The target is a bacterial DNA-binding transcriptional regulator of the MarR family.

Target sequence: MDHRILALTLMEPDQDGVGAQLSFALYGAANRVARLHKPFLRPLGLTFPQYLVILELLKLSPLTVGELGDRLGMETGTLTPLLKRLQTSGMVTRTRDVSDERRVLIDLTARSRDIETDVRAISGKIRTACQLTEAGLADLRRTLEALGHPVVTKQQ

Starting binder sequence: SSPIVREFESDFLRLAETSGPTRAFWKVWYYTQDYGADVSLEAEAGDGDDAEELLAAAAELERELERLMLRLIGMRDEMLEEEARAAQQ

Predicted starting complex, target first:
Amino acid sequence: MDHRILALTLMEPDQDGVGAQLSFALYGAANRVARLHKPFLRPLGLTFPQYLVILELLKLSPLTVGELGDRLGMETGTLTPLLKRLQTSGMVTRTRDVSDERRVLIDLTARSRDIETDVRAISGKIRTACQLTEAGLADLRRTLEALGHPVVTKQQ
Amino acid sequence: SSPIVREFESDFLRLAETSGPTRAFWKVWYYTQDYGADVSLEAEAGDGDDAEELLAAAAELERELERLMLRLIGMRDEMLEEEARAAQQ
């Protein structure tokens, strides 16, 4: 084992404190954003993760599970249980791609398209409810995108 | 703690071995957001006879899940430190 590689790996991680602060901030922000959406999602019968899925499918559908995961920053394993619940509630279809049996296509149902206007309006309701500035929201979005997906693999 | 909280903690430990503790943390977070909201939606749609009791139970579950996630941050950090030490051997 190269001693210098081990030493670099084990150098004092002052960044552990900074990394822990970032992790707590991201967790707090994720929770706060999800809570802000709840009053608007309840009448639609959607959880916050389900809302995110539907919002992406409204932008482009059908998508494979992999493509949807890439857009949402979610691994396929995280996304599959959410999609099964959405299918059971009649919000999406999950269909094997006839041209490639390894791929599952996700598409919106008529029921989910019927609530499209309400779903698309939620962002405006969030801005009104929390008085976010346009610049502040843009900066937050840019910072989160710079960190990659919401599930961030730290420099390990 | 309630059975679902124990199940999610078990899921974290299993997922941390296969996907790493950071990814496992967020996978469980997504599960808690989906699960907790389903319980609240059922309580709001439920029979009026027990609506207040069901809403209170849903709120308590939500707090239990939040406490779980705070514990998981600590467990993730410990696992990352152990991985750093193991790379030293």

All structures and outcomes described here are predictions, and none comes from a measurement.

## Mutant 1: position 84

Leucine in place of Ala84, in the binder's third helix, gives a poorer predicted binder than the starting design, which serves as the first reference. The alanine has no consistent contact with the target, and the mutant cannot be placed on the target reliably, so the contacts do not explain the result.

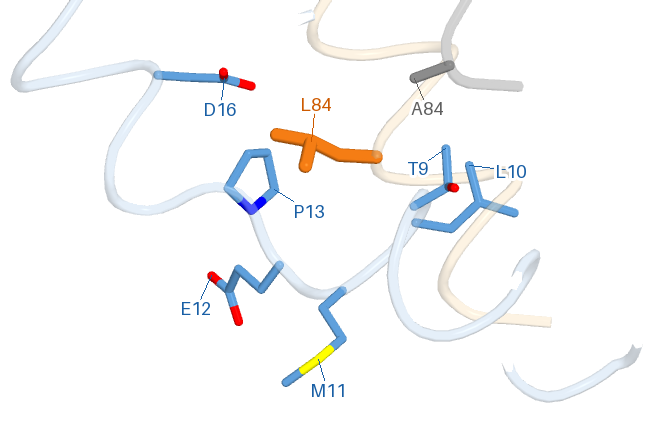
Leucine (orange) in place of Ala84 (gray), with the mutant overlaid on the reference pose and target residues Thr9 to Pro13 and Asp16 in blue. Throughout, dashed lines are the polar contacts of just the one model drawn; the text counts only contacts that most of the models share.

## Mutant 2: position 76

Glutamine in place of Arg76, also in helix 3, is expected to hurt. The arginine forms a hydrogen bond with target Ser23. Glutamine is shorter and uncharged and may fail to reach that hydroxyl, although the mutant's binding mode is too uncertain to confirm this. Arg76 stays.

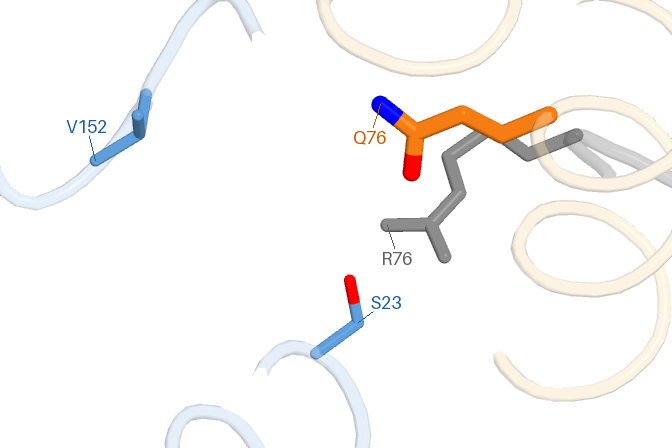
Glutamine in place of Arg76, overlaid on the reference pose, with target Ser23 and Val152.

## Mutant 3: position 87

With leucine in place of Ala87, near the end of helix 3, the design is expected to be a weaker binder. Ala87 makes no lasting contact with the target, and no dependable arrangement emerges for the mutant complex. The cause is unclear, and the change is dropped.

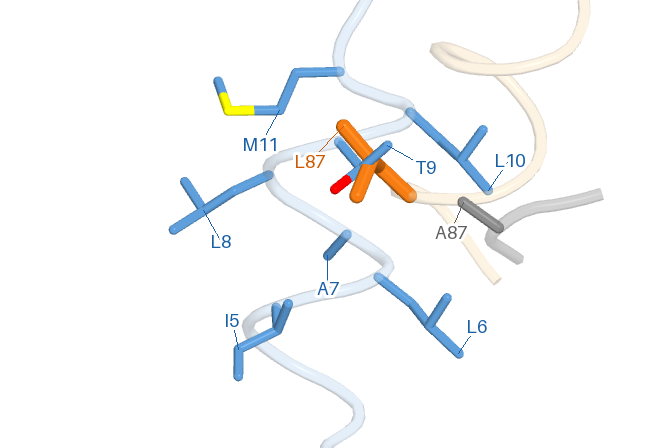
Leucine in place of Ala87, overlaid on the reference pose, with target residues Ile5 to Met11.

## Mutant 4: position 38

Threonine in place of Asp38, in helix 2, makes a poorer predicted binder. The aspartate only grazes target Thr47, Gln50 and Arg85. Its negative charge may still complement Arg85 in a way that neutral threonine cannot, but the mutant's placement is unresolved. The starting design remains the reference.

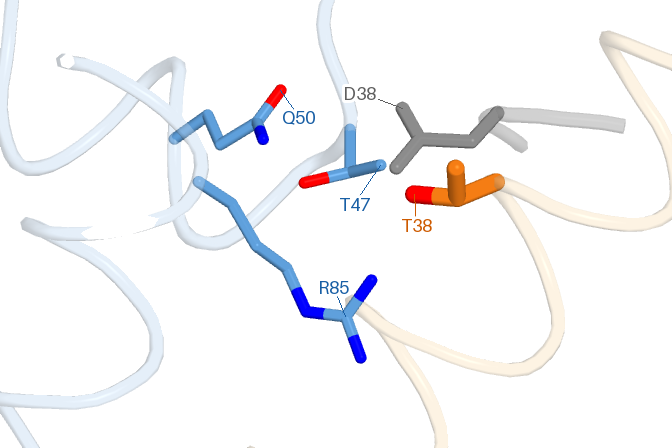
Threonine in place of Asp38, with target Thr47, Gln50 and Arg85.

## Mutant 5: position 27

Asparagine in place of Lys27, in helix 2, makes a far better predicted binder. The lysine lies against target Glu75 and forms a salt bridge with it. Asparagine instead nestles among target Met74, Glu75 and Thr78, with hydrogen bonds to the Glu75 backbone and to Thr78. The binder also shifts on the target, and its Ser19 gains a hydrogen bond to Glu75.

A short amide can both donate and accept hydrogen bonds at close range, which probably suits this target loop and the adjoining helix better than a long, flexible cation does. This mutant becomes the reference.

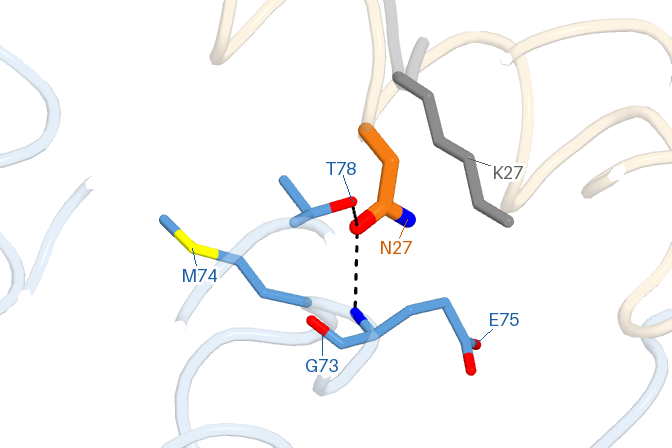
Asparagine in place of Lys27, with target Gly73, Met74, Glu75 and Thr78.

## Mutant 6: position 70

Glycine in place of Leu70, in helix 3, is expected to hurt. Leucine rests against the aromatic rings of target Phe24 and Tyr27, whereas glycine keeps only a faint contact with Tyr27. Binder Leu41 gains a contact with target Arg42, but this apparently does not offset the lost hydrophobic surface and glycine's tendency to loosen a helix. Leu70 is retained.

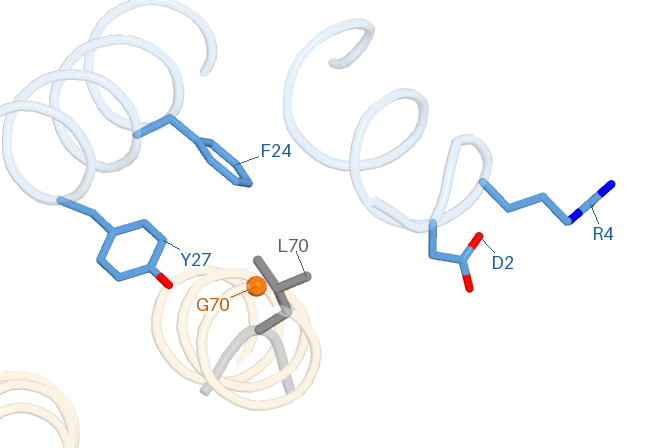
Glycine in place of Leu70, with target Asp2, Arg4, Phe24 and Tyr27.

## Mutant 7: position 25

The mutant with tyrosine in place of Phe25, in helix 2, is expected to be a much weaker binder. Both rings lie against target Tyr27, so the contacts do not account for the difference. One possibility is that the added hydroxyl enters a tight or nonpolar space without a hydrogen-bond partner. The reference keeps phenylalanine.

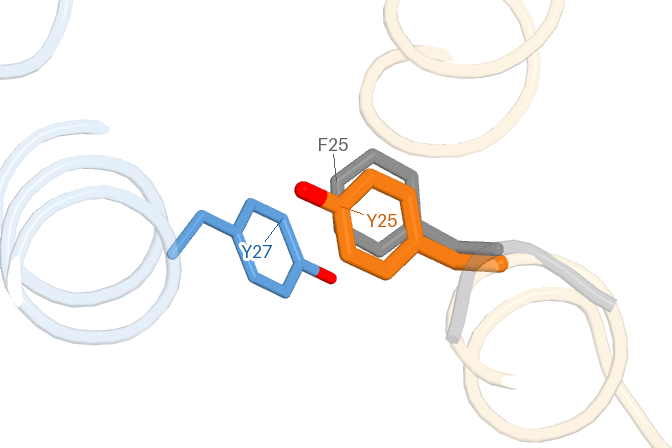
Tyrosine in place of Phe25, with target Tyr27.

## Mutant 8: position 77

Glutamate in place of Asp77, in helix 3, yields a far poorer predicted binder. Aspartate forms a hydrogen bond with target Ser23, while glutamate touches target Ala20 instead. The binder moves, and three other interactions disappear: the hydrogen bond from its Ser19 to target Glu75, the contact of its Trp26 with target Leu26, and the hydrogen bond from its Tyr31 to the backbone of target Gly77.

Because the charge is unchanged, the likely problem is geometry, with one extra methylene carrying the carboxylate away from Ser23. The change is not kept.

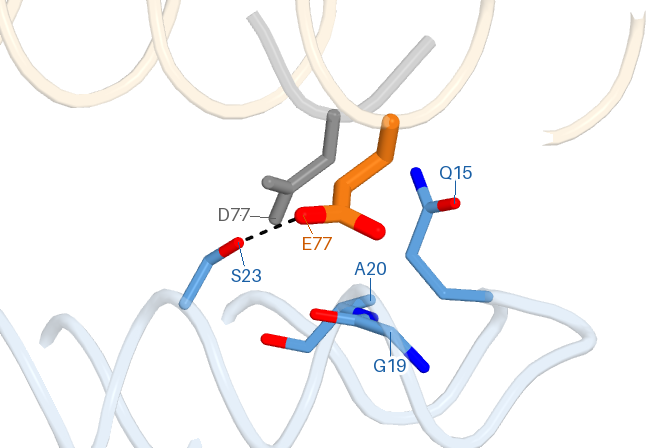
Glutamate in place of Asp77, with the reference binder overlaid on the new pose, beside target Gln15, Gly19, Ala20 and Ser23.

## Mutant 9: position 66

Serine in place of Glu66, in helix 3, is expected to hurt substantially. The glutamate merely brushes target Tyr27, and the mutant has no reliably modelled position on the target. So marginal a contact does not explain so large an effect, though serine's lower preference for helices could contribute. Glu66 stays.

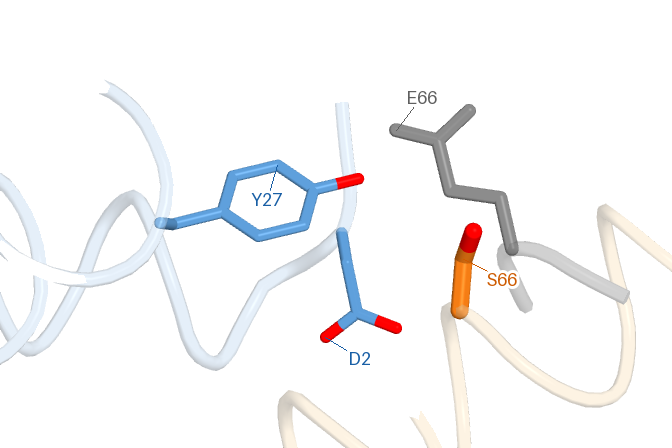
Serine in place of Glu66, with target Asp2 and Tyr27.

## Mutant 10: position 37

With glycine in place of Ala37, in helix 2, the design is expected to be a stronger binder. Alanine sits against target Thr47, which glycine hardly reaches. One helical turn away, however, binder Leu41 gains contacts with target Arg42, Gly45 and Leu46. Removing the methyl group may let the helix settle closer to the target loop here. The new reference carries both Asn27 and Gly37.

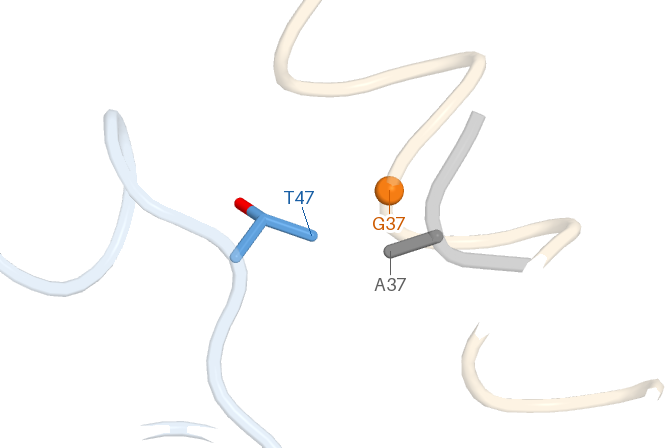
Glycine in place of Ala37, with target Thr47.

## Mutant 11: position 41

Phenylalanine in place of Leu41, in helix 2, produces a much poorer predicted binder. The ring meets the same target residues as leucine does (Arg42, Gly45 and Leu46), but binder Glu44 loses its close packing against Arg42. The larger, rigid side chain may fit this surface less well and disturb its neighbour, although the contacts offer only a partial explanation. Leucine is retained.

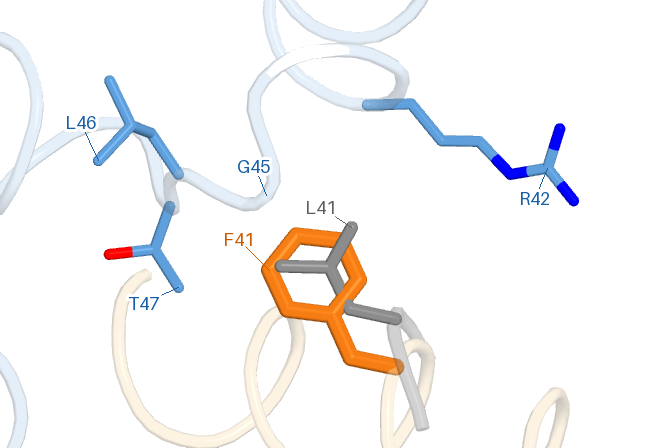
Phenylalanine in place of Leu41, with target Arg42, Gly45, Leu46 and Thr47.

## Mutant 12: position 77

Tryptophan in place of Asp77 is expected to hurt greatly. The hydrogen bond to target Ser23 gives way to contacts between the tryptophan and target Asp16, Gly19 and Ala20. Binder Glu66 now leans on target Tyr27 and forms a hydrogen bond with it, but binder Ile73 loses contact with that ring. The hydrogen bonds from binder Ser19 to target Glu75 and from binder Arg76 to target Ser23 also go.

As with glutamate, new contacts seem a poor exchange for the link to Ser23. The reference is unchanged.

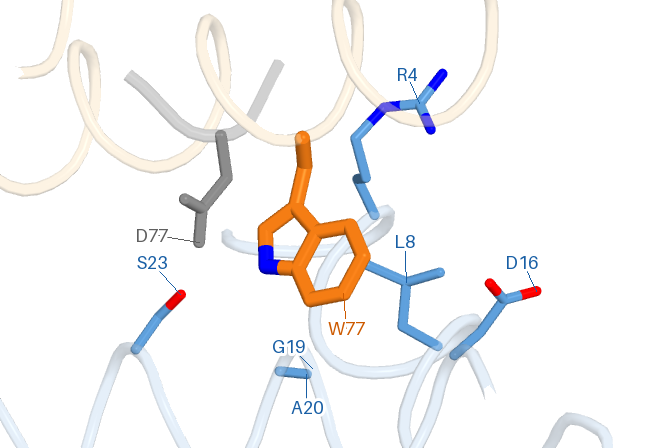
Tryptophan in place of Asp77, with target residues including Asp16, Gly19, Ala20 and Ser23.

## Mutant 13: position 77

The mutant carrying proline in place of Asp77 is a far poorer predicted binder. Proline loses the hydrogen bond to target Ser23 and finds no stable partner of its own. The binder shifts, and its Glu66 gains a hydrogen bond to target Tyr27, while its Ser19, Ile73 and Arg76 lose the same interactions as in the tryptophan mutant.

Proline may also distort helix 3, but the feature common to all three replacements is the missing bond from position 77 to Ser23, which suggests that this bond helps hold the binder in register. Asp77 stays.

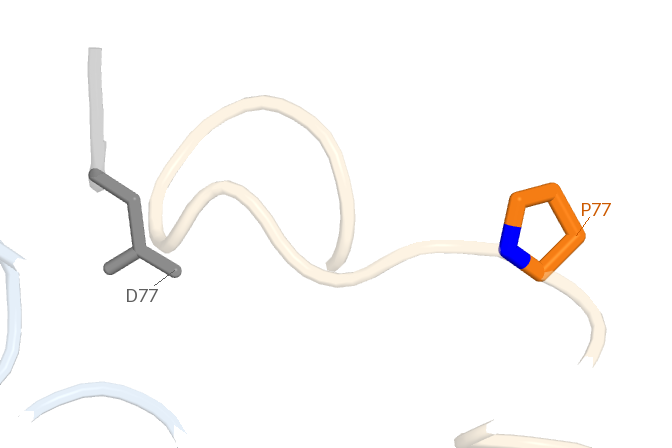
Proline in place of Asp77, with the reference binder overlaid on the new pose and no target residue near enough to be drawn.

## Mutant 14: position 23

Serine in place of Arg23, in helix 2, leaves predicted binding about the same. Arginine lies along target Glu75 and forms a salt bridge with it, whereas serine makes only glancing contact. Elsewhere, binder Asn27 gains packing against target Thr78, and binder Ile73 loses contact with target Ser23. The salt bridge appears dispensable, perhaps because exposed charge pairs compete with water. With no clear gain, the reference keeps Arg23.

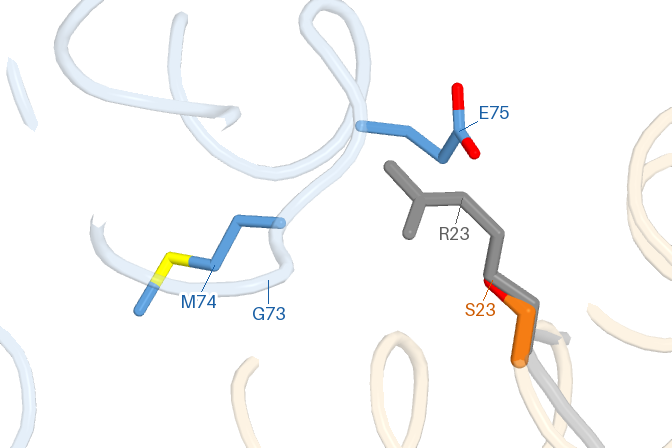
Serine in place of Arg23, with target Gly73, Met74 and Glu75.

## Mutant 15: position 31

Methionine in place of Tyr31, in helix 2, is expected to help. Tyrosine contacts target Thr78 and Pro81. Methionine keeps only the Thr78 contact, while binder Arg23 gains one with target Gly73. A slimmer, flexible side chain may let this part of the helix fit the target loop more closely, even though it touches less of the target itself. The change is carried forward.

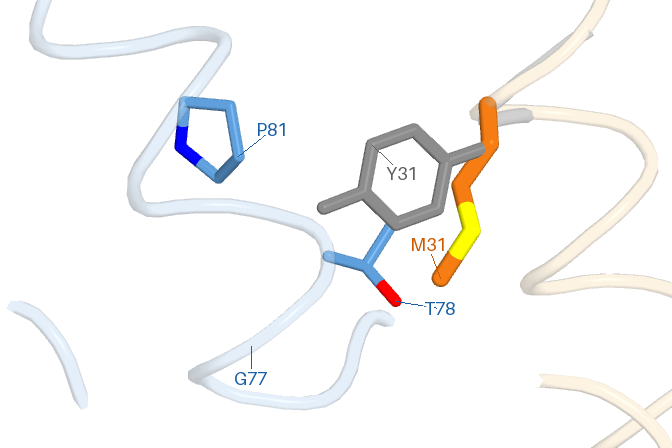
Methionine in place of Tyr31, with target Gly77, Thr78 and Pro81.

## Final design and target preferences

The best design of the series combines asparagine in place of Lys27, methionine in place of Tyr31 and glycine in place of Ala37. It is a far better predicted binder than the starting design, and its interface is modelled with confidence.

Final binder sequence: SSPIVREFESDFLRLAETSGPTRAFWNVWYMTQDYGGDVSLEAEAGDGDDAEELLAAAAELERELERLMLRLIGMRDEMLEEEARAAQQ

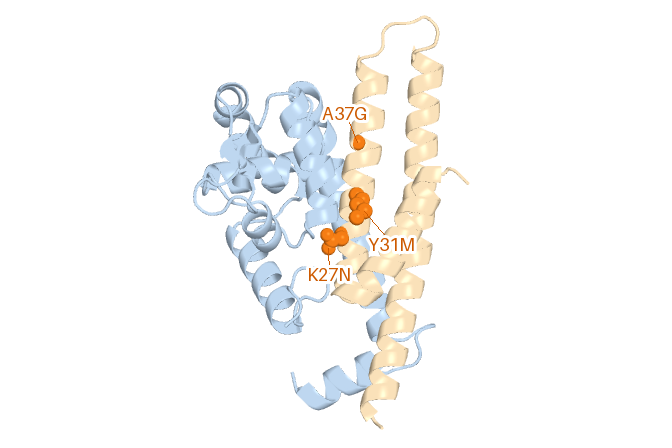
The whole final complex, with the target in pale blue, the binder in pale orange and the side chains that differ from the start as orange spheres.

The predictions favor a hydrophobic face against the target helix that bears Phe24, Leu26, Tyr27 and Ala30. Binder Phe25, Trp26, Trp29, Met69, Leu70 and Ile73 supply it, and binder Tyr30 extends it to target Pro49, Leu52 and Met74. Around this face, acidic binder residues Asp34, Glu44 and Glu62 pair with target Arg85, Arg42 and Lys38, respectively. Of these binder positions only 25 and 70 are varied, so the roles of the others rest on the modelled structure alone.

The predictions also favor polar side chains of matching reach: asparagine at binder position 27 for the target's Gly73 and Glu75 backbone and Thr78, and arginine at 76 with aspartate at 77 for target Ser23. Along binder helix 2, they favor flexible methionine at 31, glycine at 37 and leucine at 41, while position 23 accepts either arginine or serine.

They disfavor adding a hydroxyl to the binder's ring at 25, placing phenylalanine at 41, removing the side chain at 70 and disturbing either partner of target Ser23. Sparse contact does not make a position free to change, since threonine at 38, serine at 66 and leucine at 84 or 87 are all expected to hurt.